Editing a minibinder against a Cryptosporidium BolA-like protein

The target is a BolA-like domain-containing protein from Cryptosporidium.

Target sequence: MESLISEKITRSLNPEKLEILDLSNNCGAIFNLTIVSEKFEGKKLLERHRLVNSSLGDTYNQIHALSIKCYTMGEYKSLS

Starting binder sequence: DMFTRALKRALRRFRKKLKKLINGEISEEEKKRLYRKFRKHHKKFTALENSGGFTEEEDDIILEAIEVIFQVIVLLAQ

All structures and binding outcomes here are computed predictions, not measurements.

1. What do the binder edits Asp59Leu and Ile73Ala do together? In helix 3, Asp59 rests against target Leu46, and Ile73 against target Ile30 and Ala65. Result: a large predicted loss, with no reliable placement on the target. Alanine may leave a hydrophobic patch uncovered, but either edit could be responsible.

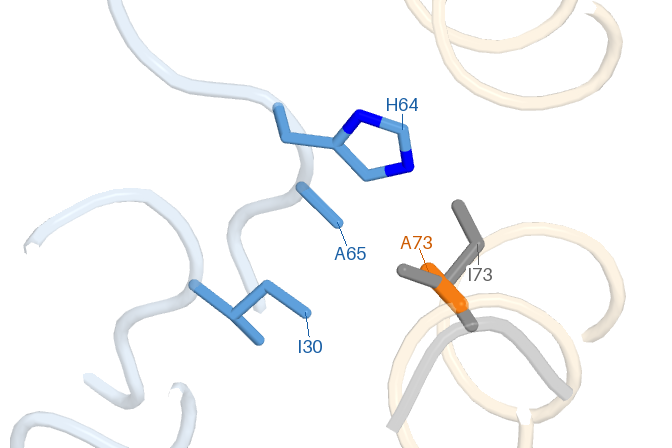
Ile73Ala with target Ile30, His64 and Ala65, showing the old side chain in gray, the new in orange and the target residues in blue. The close-ups each come from a single predicted structure, whose polar contacts are dashed; the description keeps to bonds found in a majority of the models.

2. How does Asn50Gly fare? Binder Asn50, in helix 2, hydrogen-bonds to target Asn53. Result: the mutant ranks far lower, and its binding position is uncertain. Glycine removes the bonding amide and may also loosen the helix.

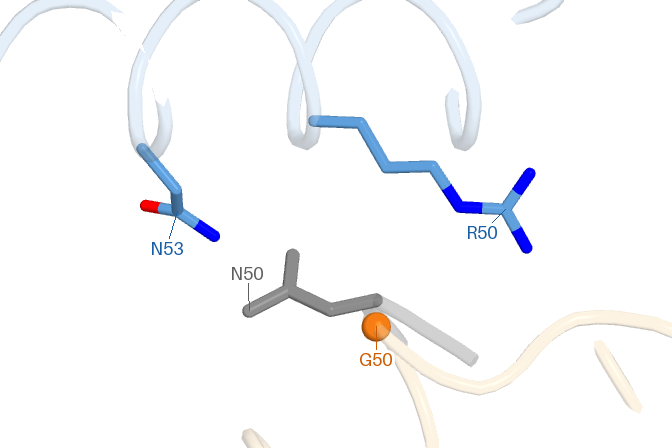
Asn50Gly with target Arg50 and Asn53.

3. What follows from Thr46Val? Binder Thr46, in helix 2, touches target Tyr60 and hydrogen-bonds to it. Result: a predicted gain, making this mutant the parent. Valine keeps the contact without the bond, and binder Asn50 now also nestles against target Asn53. A methyl group probably suits the aromatic ring better than threonine's hydroxyl.

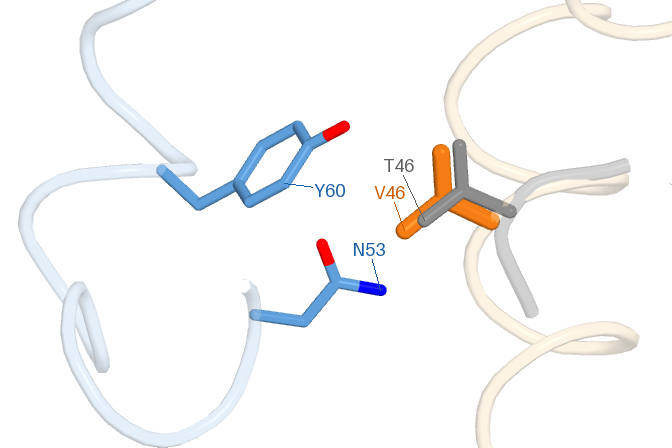
Thr46Val with target Asn53 and Tyr60.

4. What happens with Asp59Ile and Glu67Val in helix 3? Binder Asp59 touches target Leu46, while binder Glu67 hydrogen-bonds to target Ser67. Result: a large predicted loss, with no dependable model of the complex. Valine cannot make that bond, and both new residues are beta-branched, which may destabilize the helix.

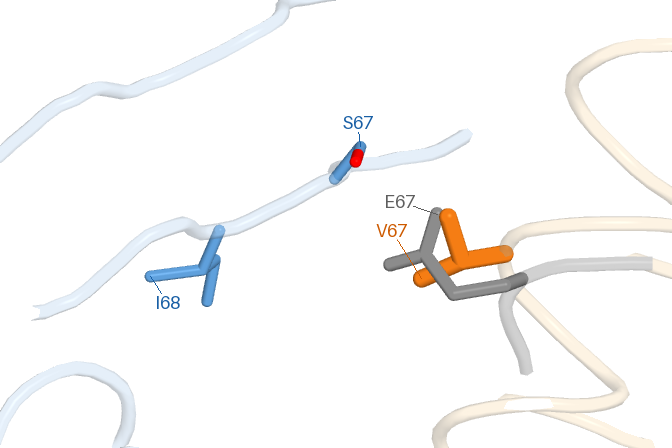
Glu67Val, overlaid on the parent's pose, with target Ser67 and Ile68.

5. What is the effect of Tyr35Phe? In the parent, this helix 2 tyrosine leans on target His64 and hydrogen-bonds to it. Result: the mutant ranks far lower. Phenylalanine only grazes the histidine. Since the hydroxyl is the sole difference, its bond probably holds the ring against this target loop.

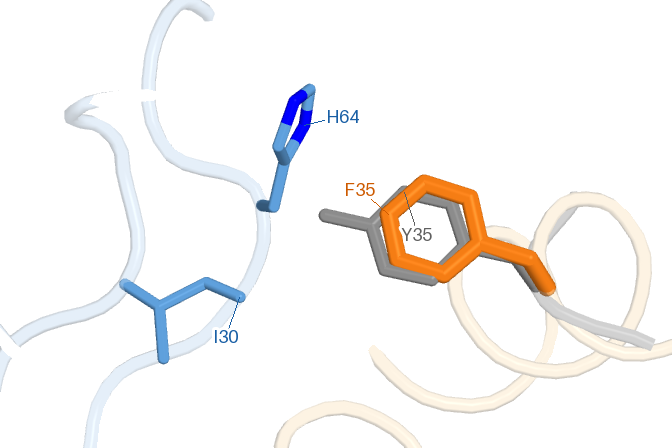
Tyr35Phe with target Ile30 and His64.

6. How do Arg39Tyr and Ile66Leu compare with the parent? Binder Arg39 (helix 2) contacts and hydrogen-bonds to target His64, while binder Ile66 (helix 3) just brushes target Leu66. Result: a predicted loss. Tyrosine keeps the histidine contact without the bond, and the new leucine finds no lasting partner. The missing bond may contribute, though neither edit is tested alone.

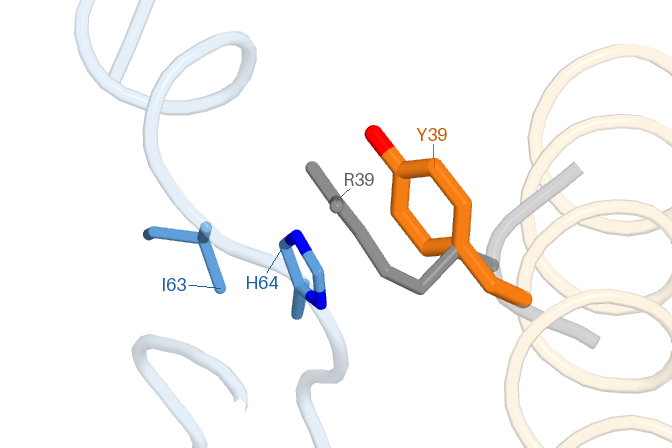
Arg39Tyr with target Ile63 and His64.

7. What comes of His42Ile with Gly52Trp? Binder His42, in helix 2, touches target Tyr60 and Ala65 and hydrogen-bonds to the backbone of target Leu66. Binder Gly52, in a loop, skims target Arg50. Result: a large predicted loss. Isoleucine retains only target Ala65, and tryptophan adds no real contact. New contacts elsewhere apparently cannot offset poorer coverage at position 42 or the loss of a flexible glycine.

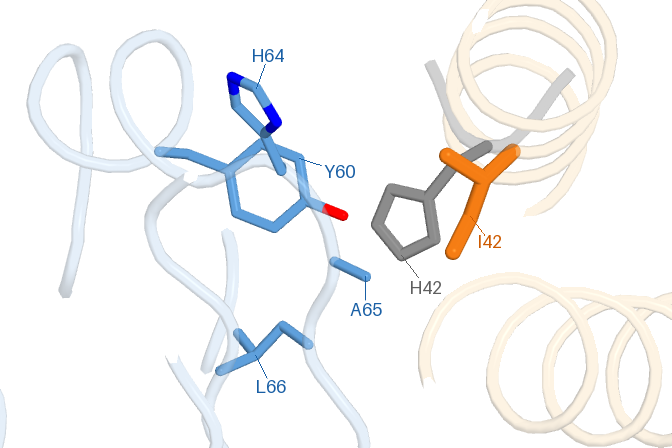
His42Ile with target Tyr60, His64, Ala65 and Leu66.

8. Where does His42Leu with Phe70Gly rank? Binder His42 has the contacts just described, and binder Phe70, in helix 3, spans target Leu23, Ile30, Phe31, Ala65, Leu66 and Ser67. Result: far lower, with no convincing bound arrangement. Stripping a broad ring from the target's strands is a plausible cause, although the leucine may share the blame.

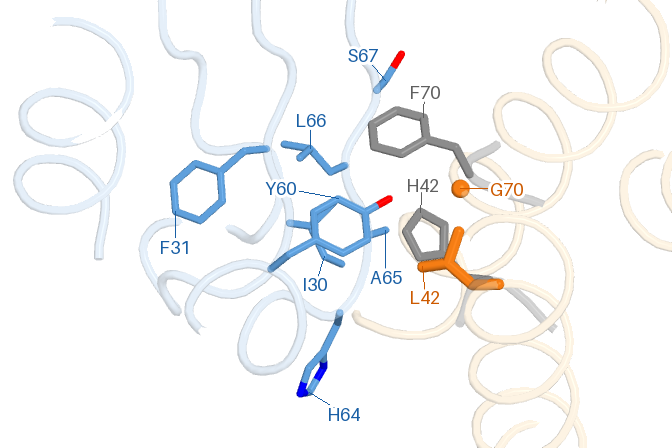
Phe70Gly and His42Leu with target Ile30, Phe31, Tyr60 and His64 through Ser67.

9. What do Ser27Pro, His42Phe and Phe54Tyr do together? The binder's loop residues Ser27 and Phe54 have no consistent target contact, while its His42 meets target Tyr60, Ala65 and the Leu66 backbone. Result: the mutant ranks higher and becomes the parent. Binder Phe42 gives up the backbone bond but lies against target Tyr60, His64, Ala65 and Leu66. Binder Tyr54 reaches target Leu46, and the proline has no steady partner. Wider aromatic packing probably helps, but no single edit can take the credit.

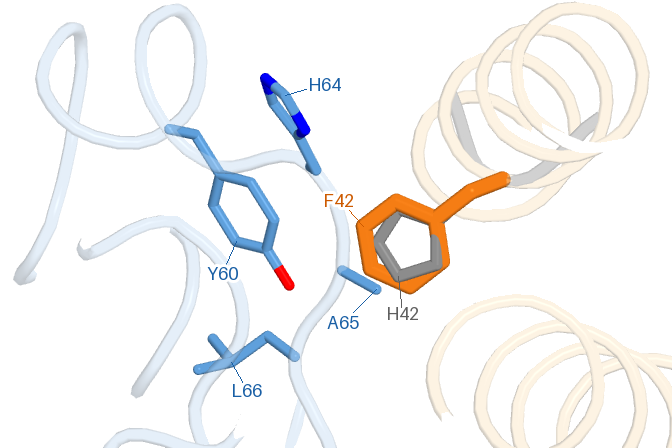
His42Phe with target Tyr60, His64, Ala65 and Leu66.

10. How does the binder respond to Phe42Gly, Val46Glu and Asn50Ser? Along helix 2, Phe42 covers the patch just described, Val46 touches target Tyr60, and Asn50 contacts and bonds to target Asn53. Result: a large predicted loss, leaving no trustworthy contacts to inspect. Losing the ring, adding charge beside target Tyr60 and shortening a bonding side chain could each contribute.

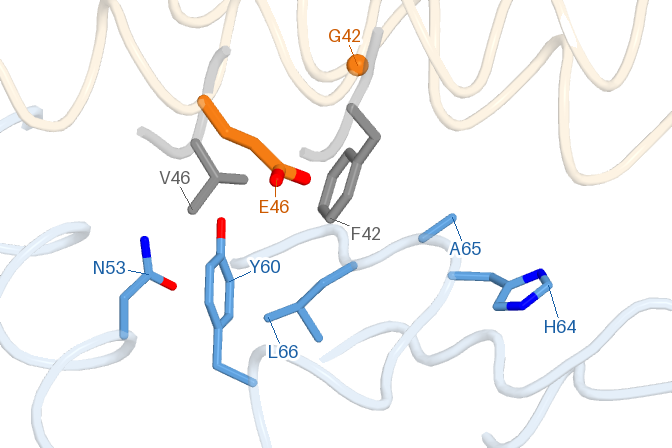
Phe42Gly and Val46Glu with target Asn53, Tyr60 and His64 through Leu66.

11. What about Phe42Ser with Ile66Phe? Binder Phe42 covers target Tyr60 and His64 through Leu66, whereas binder Ile66 hardly reaches target Leu66. Result: essentially no predicted change, so the parent stays. Serine hydrogen-bonds to target Tyr60, and the new phenylalanine meets target His49. Elsewhere packing grows, while binder Glu49 and Asn50 lose hydrogen bonds to target Arg50 and Asn53, respectively. These gains and losses may cancel.

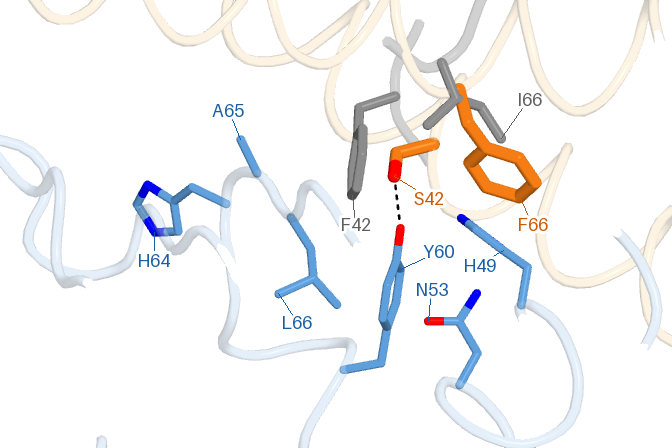
Phe42Ser and Ile66Phe with target His49, Asn53, Tyr60 and His64 through Leu66.

12. What does Arg39Val do? In the current parent, Arg39 touches target His64 without a hydrogen bond. Result: the mutant ranks about level and is not kept. Valine also touches that histidine, though binder Phe42 no longer does. A positive charge therefore seems dispensable here.

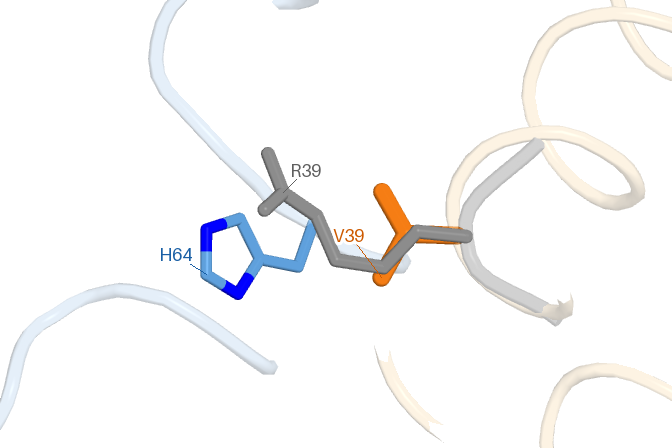
Arg39Val with target His64.

13. How do Glu49Leu and Asp59Glu fare? Binder Glu49, in helix 2, lies against target Leu46 and His49, hydrogen-bonds to target His49 and Asn53, and bonds through its backbone to target Arg50. Binder Asp59 touches target Leu46. Result: the pair ranks lower. Both positions keep their packing and the backbone bond survives, but the side-chain bonds vanish and binder Phe42 leaves target His64. Leucine's shape or the longer acid may fit poorly; the contacts do not settle which.

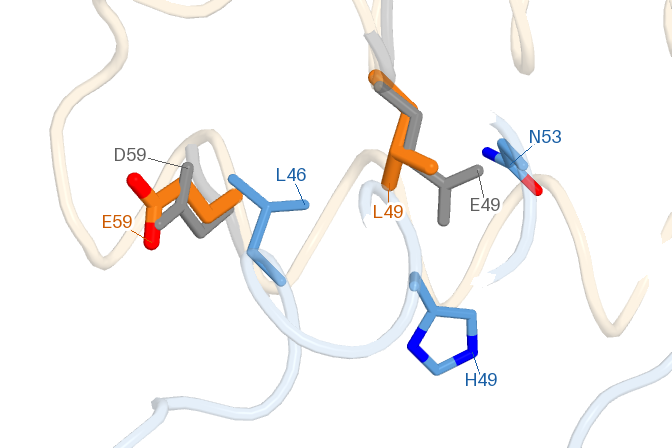
Glu49Leu and Asp59Glu with target Leu46, His49 and Asn53.

14. What follows from Arg39Leu, Leu63Ser and Glu67Met? Binder Arg39 touches target His64. In the binder's helix 3, Leu63 sits against target Leu45, Leu46 and His49, and Glu67 bonds to target Ser67. Result: a large predicted loss, and the binder cannot be placed with confidence. A small polar serine probably suits the leucine patch badly, although the other edits may matter too.

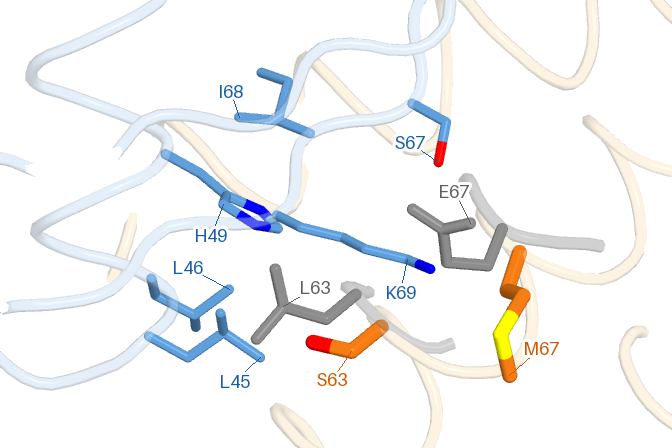
Leu63Ser and Glu67Met with target Leu45, Leu46, His49 and Ser67 through Lys69.

15. Where does Glu49Val with Ser51Lys rank? Binder Glu49 engages target Leu46, His49, Arg50 and Asn53 as before, while its helix 2 neighbor Ser51 has no regular partner. Result: higher, and both edits pass into the parent. Valine packs against target Leu46, His49 and now Arg50, keeping the backbone bond, while lysine only grazes that arginine. Glutamate's side-chain bonds thus appear unnecessary, and compact hydrophobic packing may help, though the lysine's share is unknown.

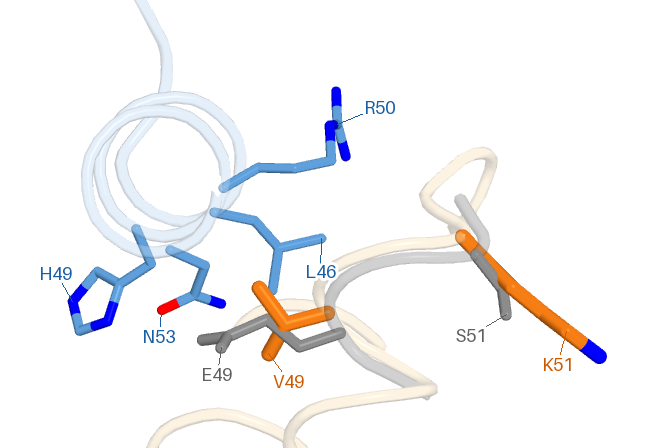
Glu49Val and Ser51Lys with target Leu46, His49, Arg50 and Asn53.

16. What happens with Arg39Met and Leu63Ala? In this parent, Arg39 both touches and hydrogen-bonds to target His64, and Leu63 covers target Leu45, Leu46 and His49. Result: a large predicted loss. Methionine keeps the contact without the bond, and alanine reaches only target Leu45. Binder Val49 and Tyr54 also stop packing against target Arg50 and Leu46, respectively. Since Arg39Val is tolerated in an earlier parent, shortening the leucine is the likelier cause.

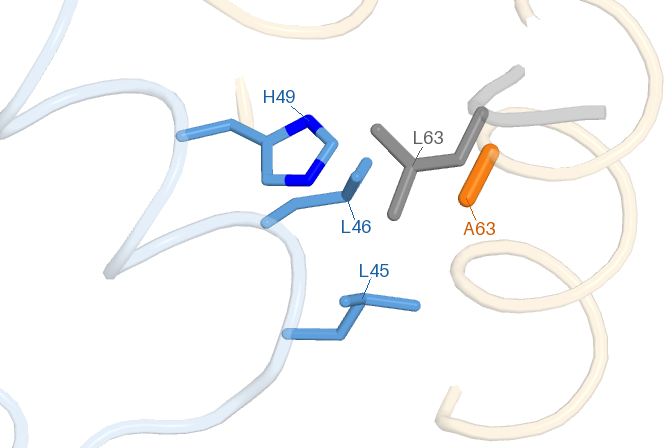
Leu63Ala with target Leu45, Leu46 and His49.

17. What is the effect of Asn50Thr? Binder Asn50 rests on target Asn53 and hydrogen-bonds to it. Result: a predicted loss. Threonine loses that partner and only skims target Arg50, although binder Glu56 gains a salt bridge to target Lys44. As with glycine, the missing amide probably matters.

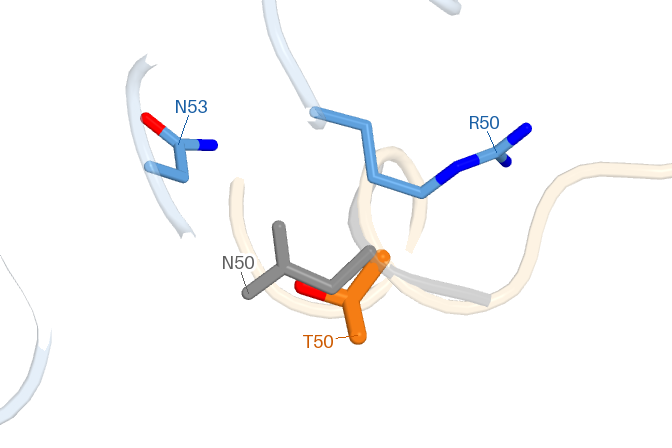
Asn50Thr with target Arg50 and Asn53.

18. How does Phe70Asp fare? Binder Phe70 now spans target Leu23, Ile30 through Asn32, and Ala65 through Ser67. Result: the mutant ranks lower. Aspartate packs only against target Ala65 and hydrogen-bonds to the backbone of target Leu66, while binder Glu67 loses its bond to target Ser67. A small charged group seems a poor substitute for a ring on this largely nonpolar surface.

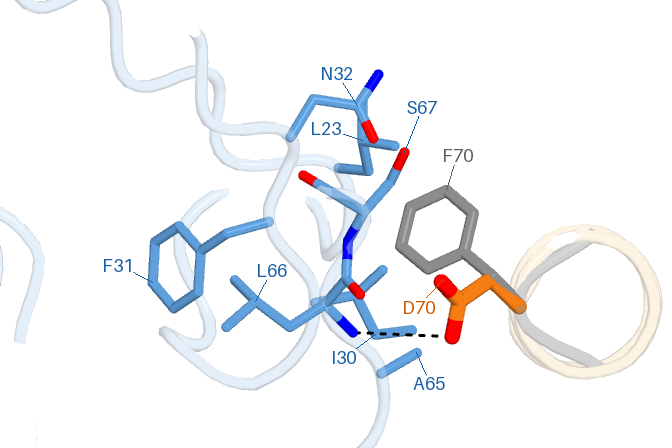
Phe70Asp with target Leu23, Ile30 through Asn32, and Ala65 through Ser67.

The best design is mutant 15, which carries Ser27Pro, His42Phe, Thr46Val, Glu49Val, Ser51Lys and Phe54Tyr. It ranks far higher than the start, and its interface is predicted with confidence.

Final binder sequence: DMFTRALKRALRRFRKKLKKLINGEIPEEEKKRLYRKFRKHFKKFVALVNKGGYTEEEDDIILEAIEVIFQVIVLLAQ

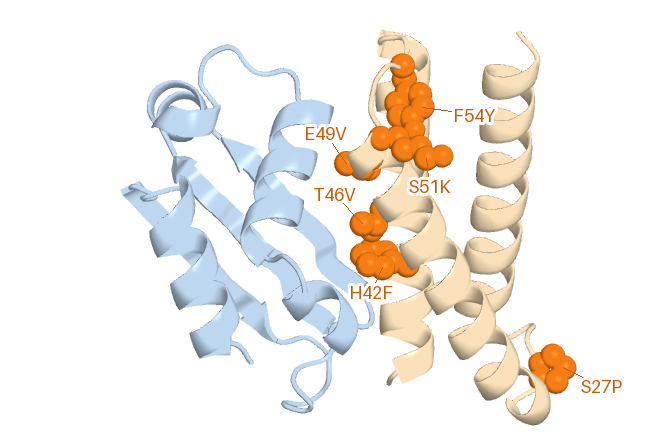
The final complex, with the target pale blue, the binder pale orange and side chains that differ from the start as orange spheres.

The predictions favor a binder whose helices 2 and 3 present a broad hydrophobic face. Binder Phe70 and Ile73 cover the target's strands, while binder Leu63, Val49 and the loop residue Tyr54 gather around target Leu46. Beside target Tyr60, they favor valine at binder position 46 and phenylalanine at 42, although serine at 42 is tolerated alongside Ile66Phe. Among the retained edits, only Thr46Val is tested alone.

The predictions also favor particular polar pairs: binder Tyr35 with target His64, binder Asn50 with target Asn53 and, less certainly, binder Glu67 with target Ser67. Binder position 39 accepts arginine or valine. The edits to avoid are those that remove the binder's Tyr35 hydroxyl or Asn50 amide, or shrink its Leu63 or Phe70. Replacing binder Asp59, Glu67 or Ile73 also accompanies predicted losses, but is tested only in combination with other edits.